# Designing a nanobody against a Cetobacterium FMN-binding protein

The target is an FMN-binding domain-containing protein from Cetobacterium, and the sequence used may be just one domain of it.

Target sequence: MKKILIFSFLISTLTFSSESIGVGKDDKYGYEIKLKLEKDSNGKIKNIEILEDNTKKSISRKALPKLIAEAKIKNSADIDSIAGATYTSDVFKKALKAALENTK

The binder is a nanobody, starting from this sequence: EVQLAESGGGLVEPGGSLRLSCAASGRDVTFLYMGWGRQAPGKQRELVATILSDGETHYVDSVKGRFTISRDNAKNTVYLQMNSLKPEDTAVYYCNALIQISRIAIRDSWGQGTQVTVSS

Structure prediction before any mutation:
Amino acid sequence: MKKILIFSFLISTLTFSSESIGVGKDDKYGYEIKLKLEKDSNGKIKNIEILEDNTKKSISRKALPKLIAEAKIKNSADIDSIAGATYTSDVFKKALKAALENTK
Amino acid sequence: EVQLAESGGGLVEPGGSLRLSCAASGRDVTFLYMGWGRQAPGKQRELVATILSDGETHYVDSVKGRFTISRDNAKNTVYLQMNSLKPEDTAVYYCNALIQISRIAIRDSWGQGTQVTVSS
């Protein structure tokens, strides 16, 4: 109940989100992506922040924006891999899945 | 630091059109994509459309064929042309950008939102 702040619209300003960290690794090359996931109060993906990425940068620079956009649209880690970026896609999906499982 | 300034919201009748604009500015950042999300009353915020730096666009199914995202790189501005508007398009529309702020750090940024209301 957000009465006292006199701001009936304060519900939107008092909306809380949850944050979690996910790490994905591949089995063969040691590629790793670490990301921070923020969900809104309704459990939807609000933000995905890439914190660490040791995959091939020329590939990940093209693939990560597409993967992030699709994950947000679908609100899921169950998204299509990017052609030509299979390892980046798999490591990202593992990281996002782990972050989703770590939120309450 | 990034600023996203939305404009163009308003009240429109069903079947009408609106054009949203978002001017983006930021020091020491690269914009990887820009886009629009919306949050209808009582619903989750959803990403509506994105346009990547190479011009590739993505839309949610509910707006395909009705909404068009575009950008003016000279003005660092993204637009959402919304045609054939329906009452279910009523929402606060938020400008969104995916930014790179270091060699590996990539994150989202969101604007303050602009209200779109479709009603008779």

The site combines a strand region of the target, K46 to D53, with a helical region, K57 to I73, and a neighboring loop. Numbering runs sequentially along each chain and follows no antibody scheme. Every structure and effect on binding described here is computed, not measured. Mutations are always in the binder, and each trial starts from the best design so far.

## 1. L98V and I104Y

With L98V and I104Y in CDR3, the binder is predicted to bind much worse. Originally, L98 rests against the target's P65 and I68, and I104 against E52 and K57. The variant has no reliable pose, so its contacts are unknown. Valine may be too short or tyrosine too bulky.

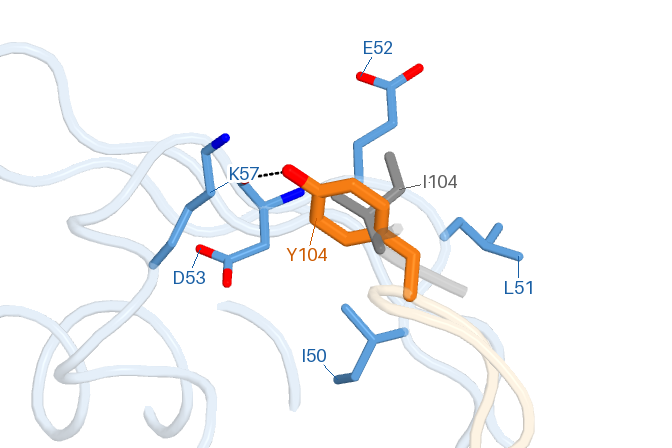
I104Y near the target's E52, D53 and K57, with the old side chain gray, the new one orange and target residues blue. Dashes in these pictures mark polar contacts in a single prediction; the text counts only contacts that most of the models share.

## 2. Y33V and D108Y

If the binder undergoes Y33V and D108Y, the complex is expected to form far less readily. Y33, in CDR1, covers the target's P65 and A69. D108, in CDR3, forms a salt bridge with the target's K72 and hydrogen-bonds to the I48 backbone. No dependable pose emerges, perhaps because both an aromatic surface and a charge are lost.

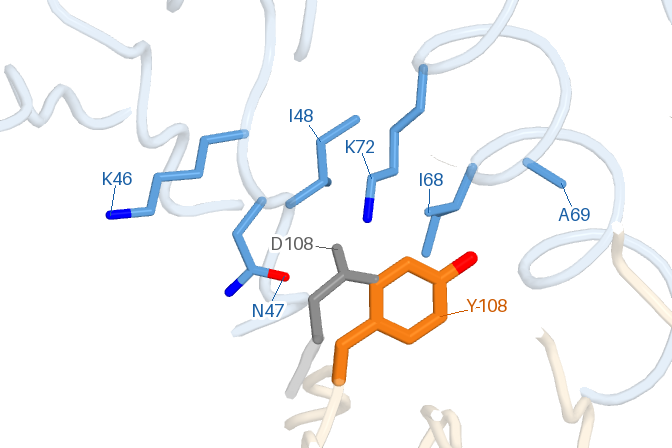
D108Y near the target's N47, I48 and K72.

## 3. Y33F and N96R

Predicted binding after Y33F and N96R is far worse than that of the best design so far. Phenylalanine keeps the ring that meets the target's P65 and A69 but lacks the hydroxyl. N96, in CDR3, grazes the target's K72, which could repel an arginine. With the pose uncertain, either mutation could be responsible.

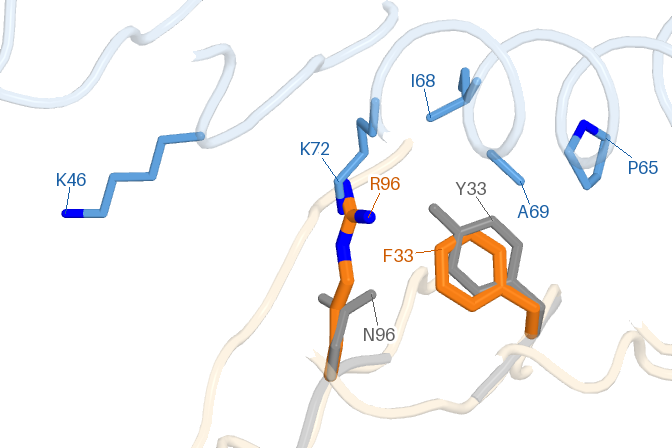
Y33F and N96R laid onto the earlier design's pose, near the target's P65, A69 and K72.

## 4. I106P and D108E

Judged against the best design so far, the I106P, D108E variant has a looser predicted hold. I106, in CDR3, pairs backbone to backbone with the target's I50, while its side chain meets I50 and L64. Proline lacks an amide hydrogen and could disrupt that pairing, and glutamate may overreach the position D108 holds by K72. No trustworthy pose is available to check this.

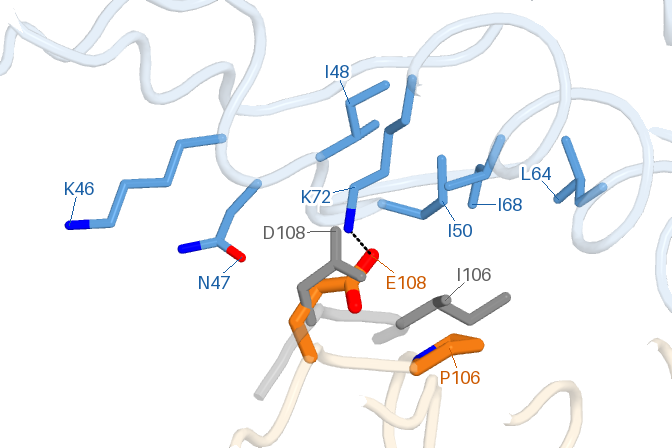
I106P and D108E near the target's I48, I50, L64 and K72.

## 5. T50M and A105F

Swap in T50M and A105F, and predicted binding stays about the same. In CDR2, T50 only brushes the target's A69, whereas methionine lies against A69 and I73. In CDR3, phenylalanine reaches the target's L51, where A105 merely skimmed I50. The added hydrophobic contact brings no net gain, and neither mutation is kept.

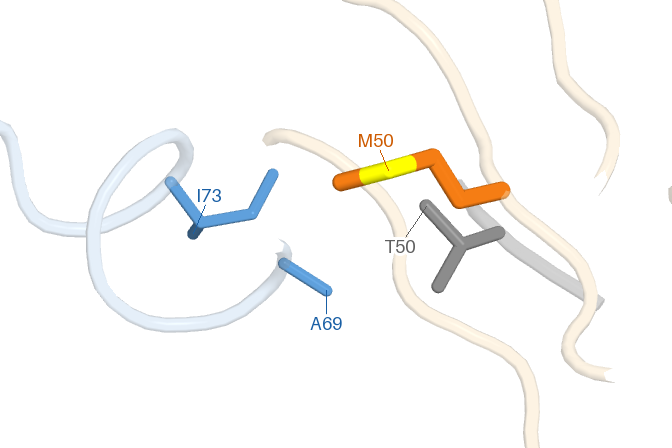
T50M beside the target's A69 and I73.

## 6. Y33F and L52N

With Y33F and L52N, the binder is predicted to bind much worse. L52, in CDR2, leans on the target's K66, whose long hydrocarbon stem may suit leucine better than polar asparagine. Y33 again loses its hydroxyl, and again only alongside another mutation. The variant cannot be placed reliably.

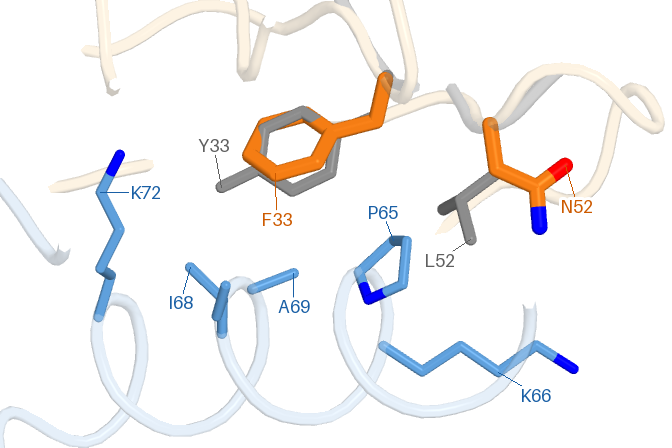
Y33F and L52N laid onto the earlier design's pose, near the target's P65, K66 and A69.

## 7. L98I and I106V

After L98I and I106V, the complex is expected to form far less readily. These side chains cover a hydrophobic patch on the target: L98 at P65 and I68, I106 at I50 and L64. The mutations only move a branch and remove a carbon, yet no convincing pose remains. The patch may demand a precise shape.

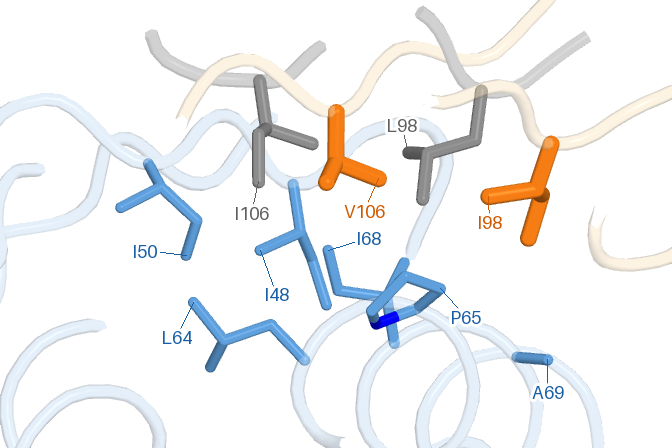
L98I and I106V near the target's I50, L64, P65 and I68.

## 8. I106T and D108S

Predicted binding after I106T and D108S is far worse. Threonine brings a hydroxyl to the spot facing the target's nonpolar I50 and L64, and serine cannot replace the salt bridge from D108 to K72. Either could explain the lack of a settled pose.

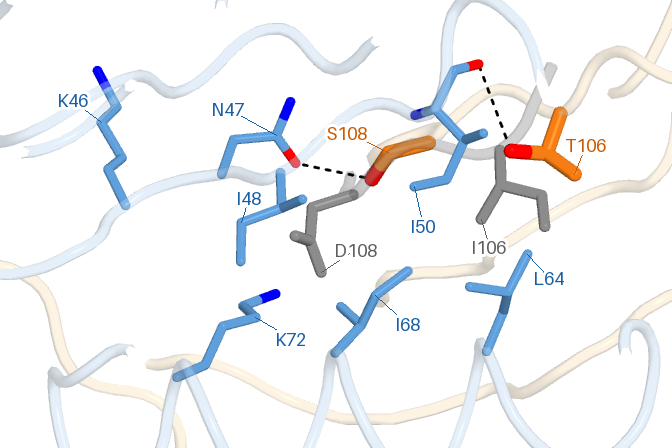
I106T and D108S near the target's I48, I50, L64 and K72.

## 9. Y33E and D108S

The Y33E, D108S variant has a far looser predicted hold and no credible pose. Glutamate puts a charge where the ring of Y33 covered the target's nonpolar P65 and A69, while serine removes the charge facing K72. An acid at 33 seems not to make up for the one lost at 108.

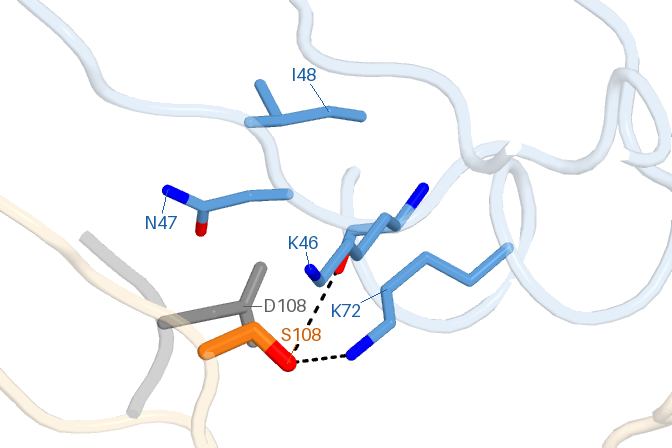
D108S near the target's N47, I48 and K72.

## 10. R107D and D108Y

Swap in R107D and D108Y, and the result is a much weaker predicted binder. R107, in CDR3, lies against the target's E49, which could repel aspartate. Tyrosine at 108 again gives up the salt bridge to K72. The pose is unresolved, and the starting design remains the best so far.

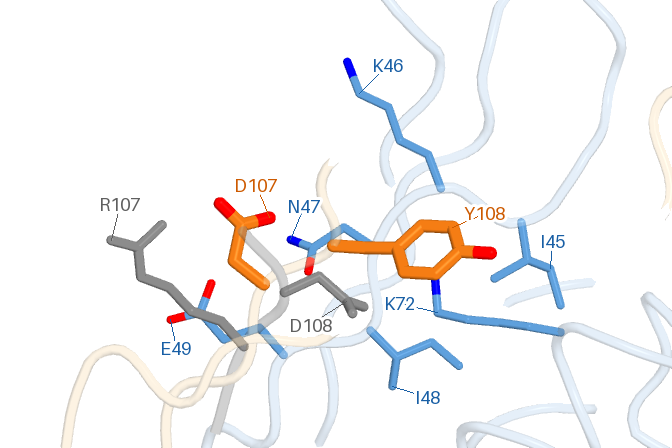
R107D and D108Y near the target's I48, E49 and K72.

## 11. H58N and N96E

With H58N and N96E, the binder is predicted to bind better. Glutamate turns the faint contact at 96 into a salt bridge with the target's K72, and the backbone of D108 gains a hydrogen bond to E49. In CDR2, H58 grazed the target's I73, while asparagine has no lasting contact. The salt bridge is a tempting explanation, but it is not tested alone. Both mutations are carried forward.

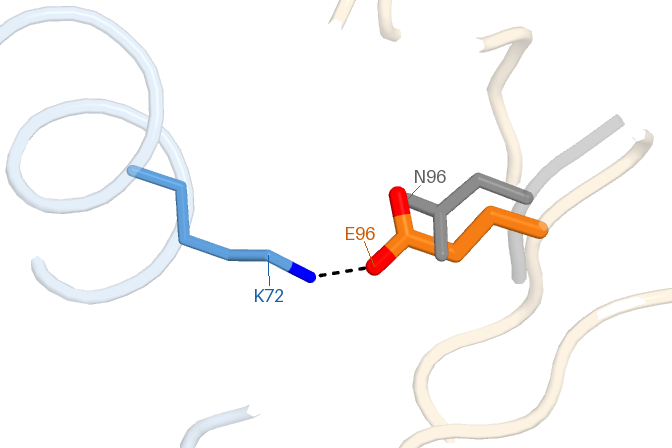
N96E beside the target's K72.

## 12. R103E and I106T

If the binder undergoes R103E and I106T, the complex is expected to form less readily. In CDR3, R103 brushes the target's K57, and glutamate finds no stable partner here. Threonine at 106 loses the backbone pairing with I50 and the contact with L64. Hydrogen bonds from the binder's D108 to E49 and W110 to N47 also vanish, suggesting that the loop loosens along the target's strand.

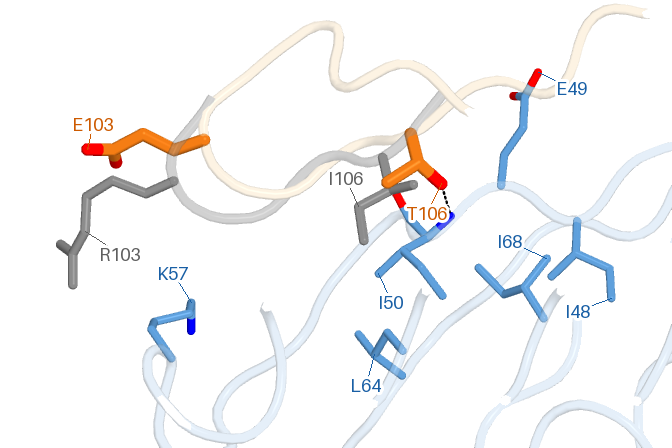
R103E and I106T near the target's I50, K57 and L64.

## 13. I104S and D108E

Predicted binding after I104S and D108E is worse than that of the best design so far. Serine keeps the contacts I104 now makes with the target's E52 and D53. Glutamate at 108 preserves the K72 salt bridge but loses the hydrogen bonds to I48 and E49, and the binder's W110 loses its bond to N47. Position 108 probably needs aspartate's length as well as its charge.

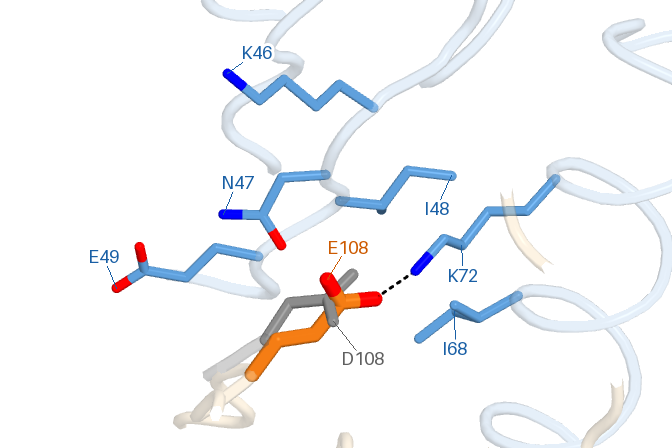
D108E near the target's I48, E49 and K72.

## 14. R103E and A105R

Judged against the best design so far, the R103E, A105R variant has a firmer predicted hold. With I106 intact, E103 now forms a salt bridge with the target's K57, replacing a like charge. R105 reaches the target's L51, which alanine did not. The contrast with trial 12 suggests that the benefit of E103, if any, depends on its neighbors. Both mutations are kept.

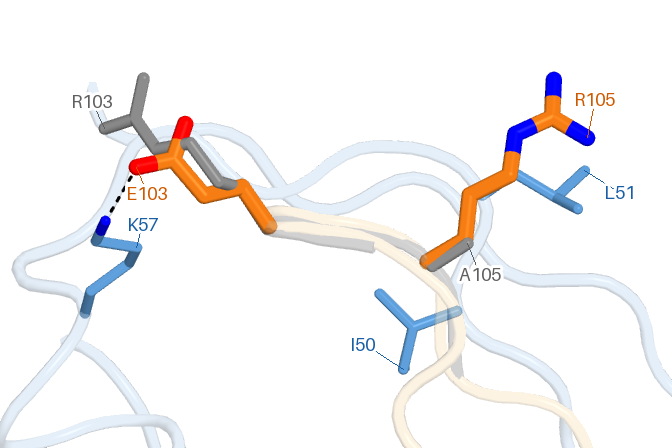
R103E and A105R near the target's I50, L51 and K57.

## 15. R107H and D108V

Swap in R107H and D108V, and the result is a much weaker predicted binder. Histidine hydrogen-bonds to the target's E49, which R107 by now only grazes. Valine still touches N47 but loses the K72 salt bridge and the hydrogen bonds to N47, I48 and E49. New links from the binder's Y33 to K72 and D54 to K66 apparently cannot compensate.

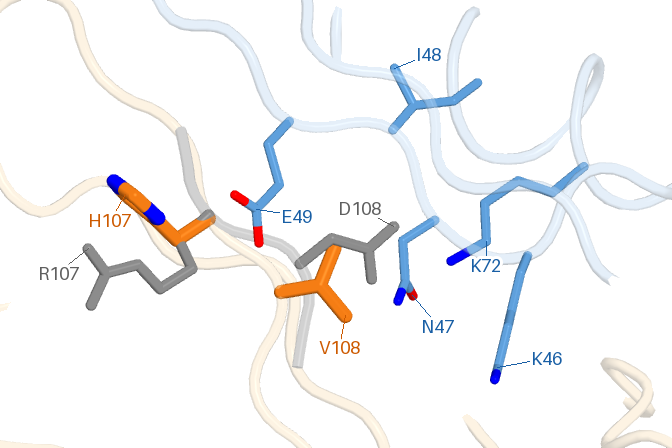
R107H and D108V near the target's N47, I48, E49 and K72.

## 16. E96G and R107K

With E96G and R107K, the binder is predicted to bind about as well as the best design so far. Glycine gives up the salt bridge to the target's K72, while the binder's Y33 gains a hydrogen bond to that lysine. K107 sits more closely against the target's E49. The charge at 96 therefore looks replaceable, though neither mutation is kept.

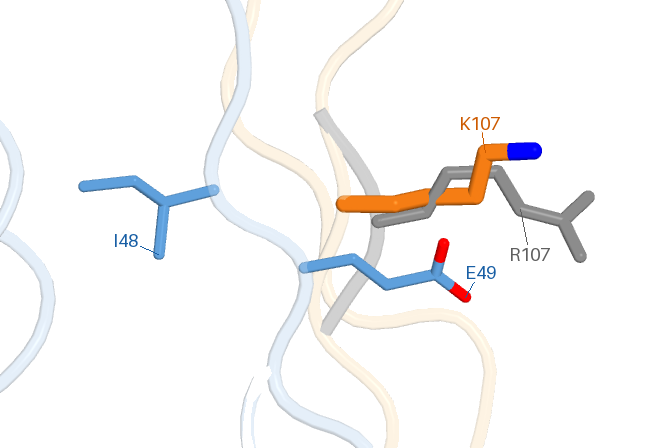
R107K beside the target's I48 and E49.

## 17. E96N and I104T

After E96N and I104T, the complex is expected to form more readily. The restored asparagine hydrogen-bonds to the target's K72 in place of the salt bridge. Threonine only skims the target's I50, L51 and D53, where I104 rested on E52 and D53. The binder's Y33 and framework L47 gain contacts with K72, and V60 with I73, while Q100 leaves R61. The binder may sit better against the helix, but the contacts do not show which mutation is responsible. Both are kept.

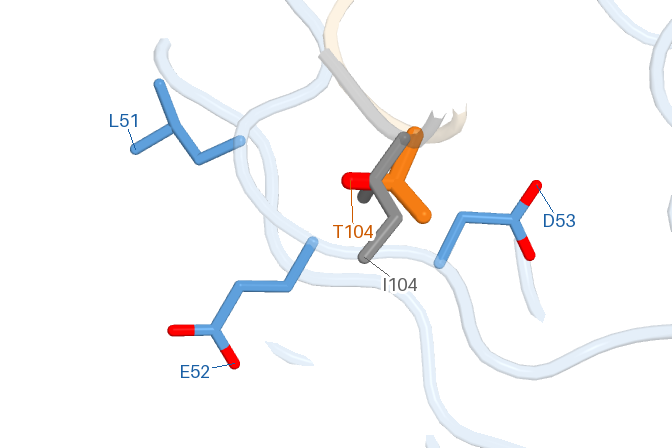
I104T near the target's L51, E52 and D53.

## What the target wants from a binder

The best design overall is that of trial 17, which differs from the start by H58N, R103E, I104T and A105R. Its interface is modelled with confidence, and its predicted binding is far better than the starting design's.

Final sequence: EVQLAESGGGLVEPGGSLRLSCAASGRDVTFLYMGWGRQAPGKQRELVATILSDGETNYVDSVKGRFTISRDNAKNTVYLQMNSLKPEDTAVYYCNALIQISETRIRDSWGQGTQVTVSS

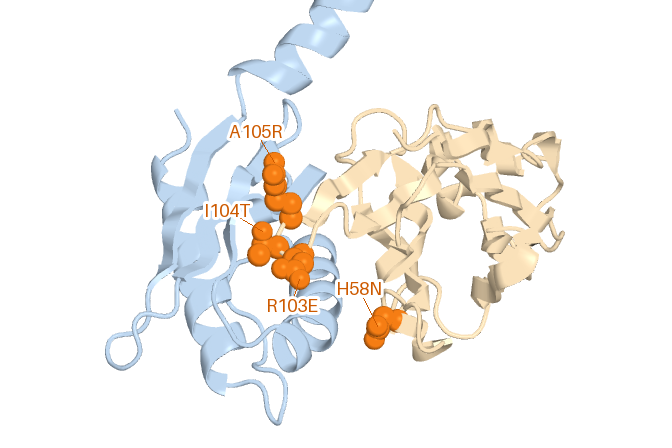
The final complex, with the target pale blue, the binder pale orange and the side chains that differ from the start as orange spheres.

The predictions favor a CDR3 that runs along the target's strand, with I106 pairing with I50 and D108 linking the strand to K72. Every variant that replaces either residue fares worse, although each also carries a second mutation. Against the target's helix, they favor keeping an aromatic Y33 and nonpolar L98 at P65, and L52 and E56 at K66. The binder's framework extends the interface, with W110 at N47, and L47 and V60 at I73.

Around this core, the favored design has an acid at 103 facing the target's K57, a long side chain at 105 reaching L51, threonine at 104 and a hydrogen-bonding residue at 96. The predictions argue against reshaping or adding polarity to the hydrophobic core, lengthening or neutralizing D108, and probably placing a positive charge beside the target's K72.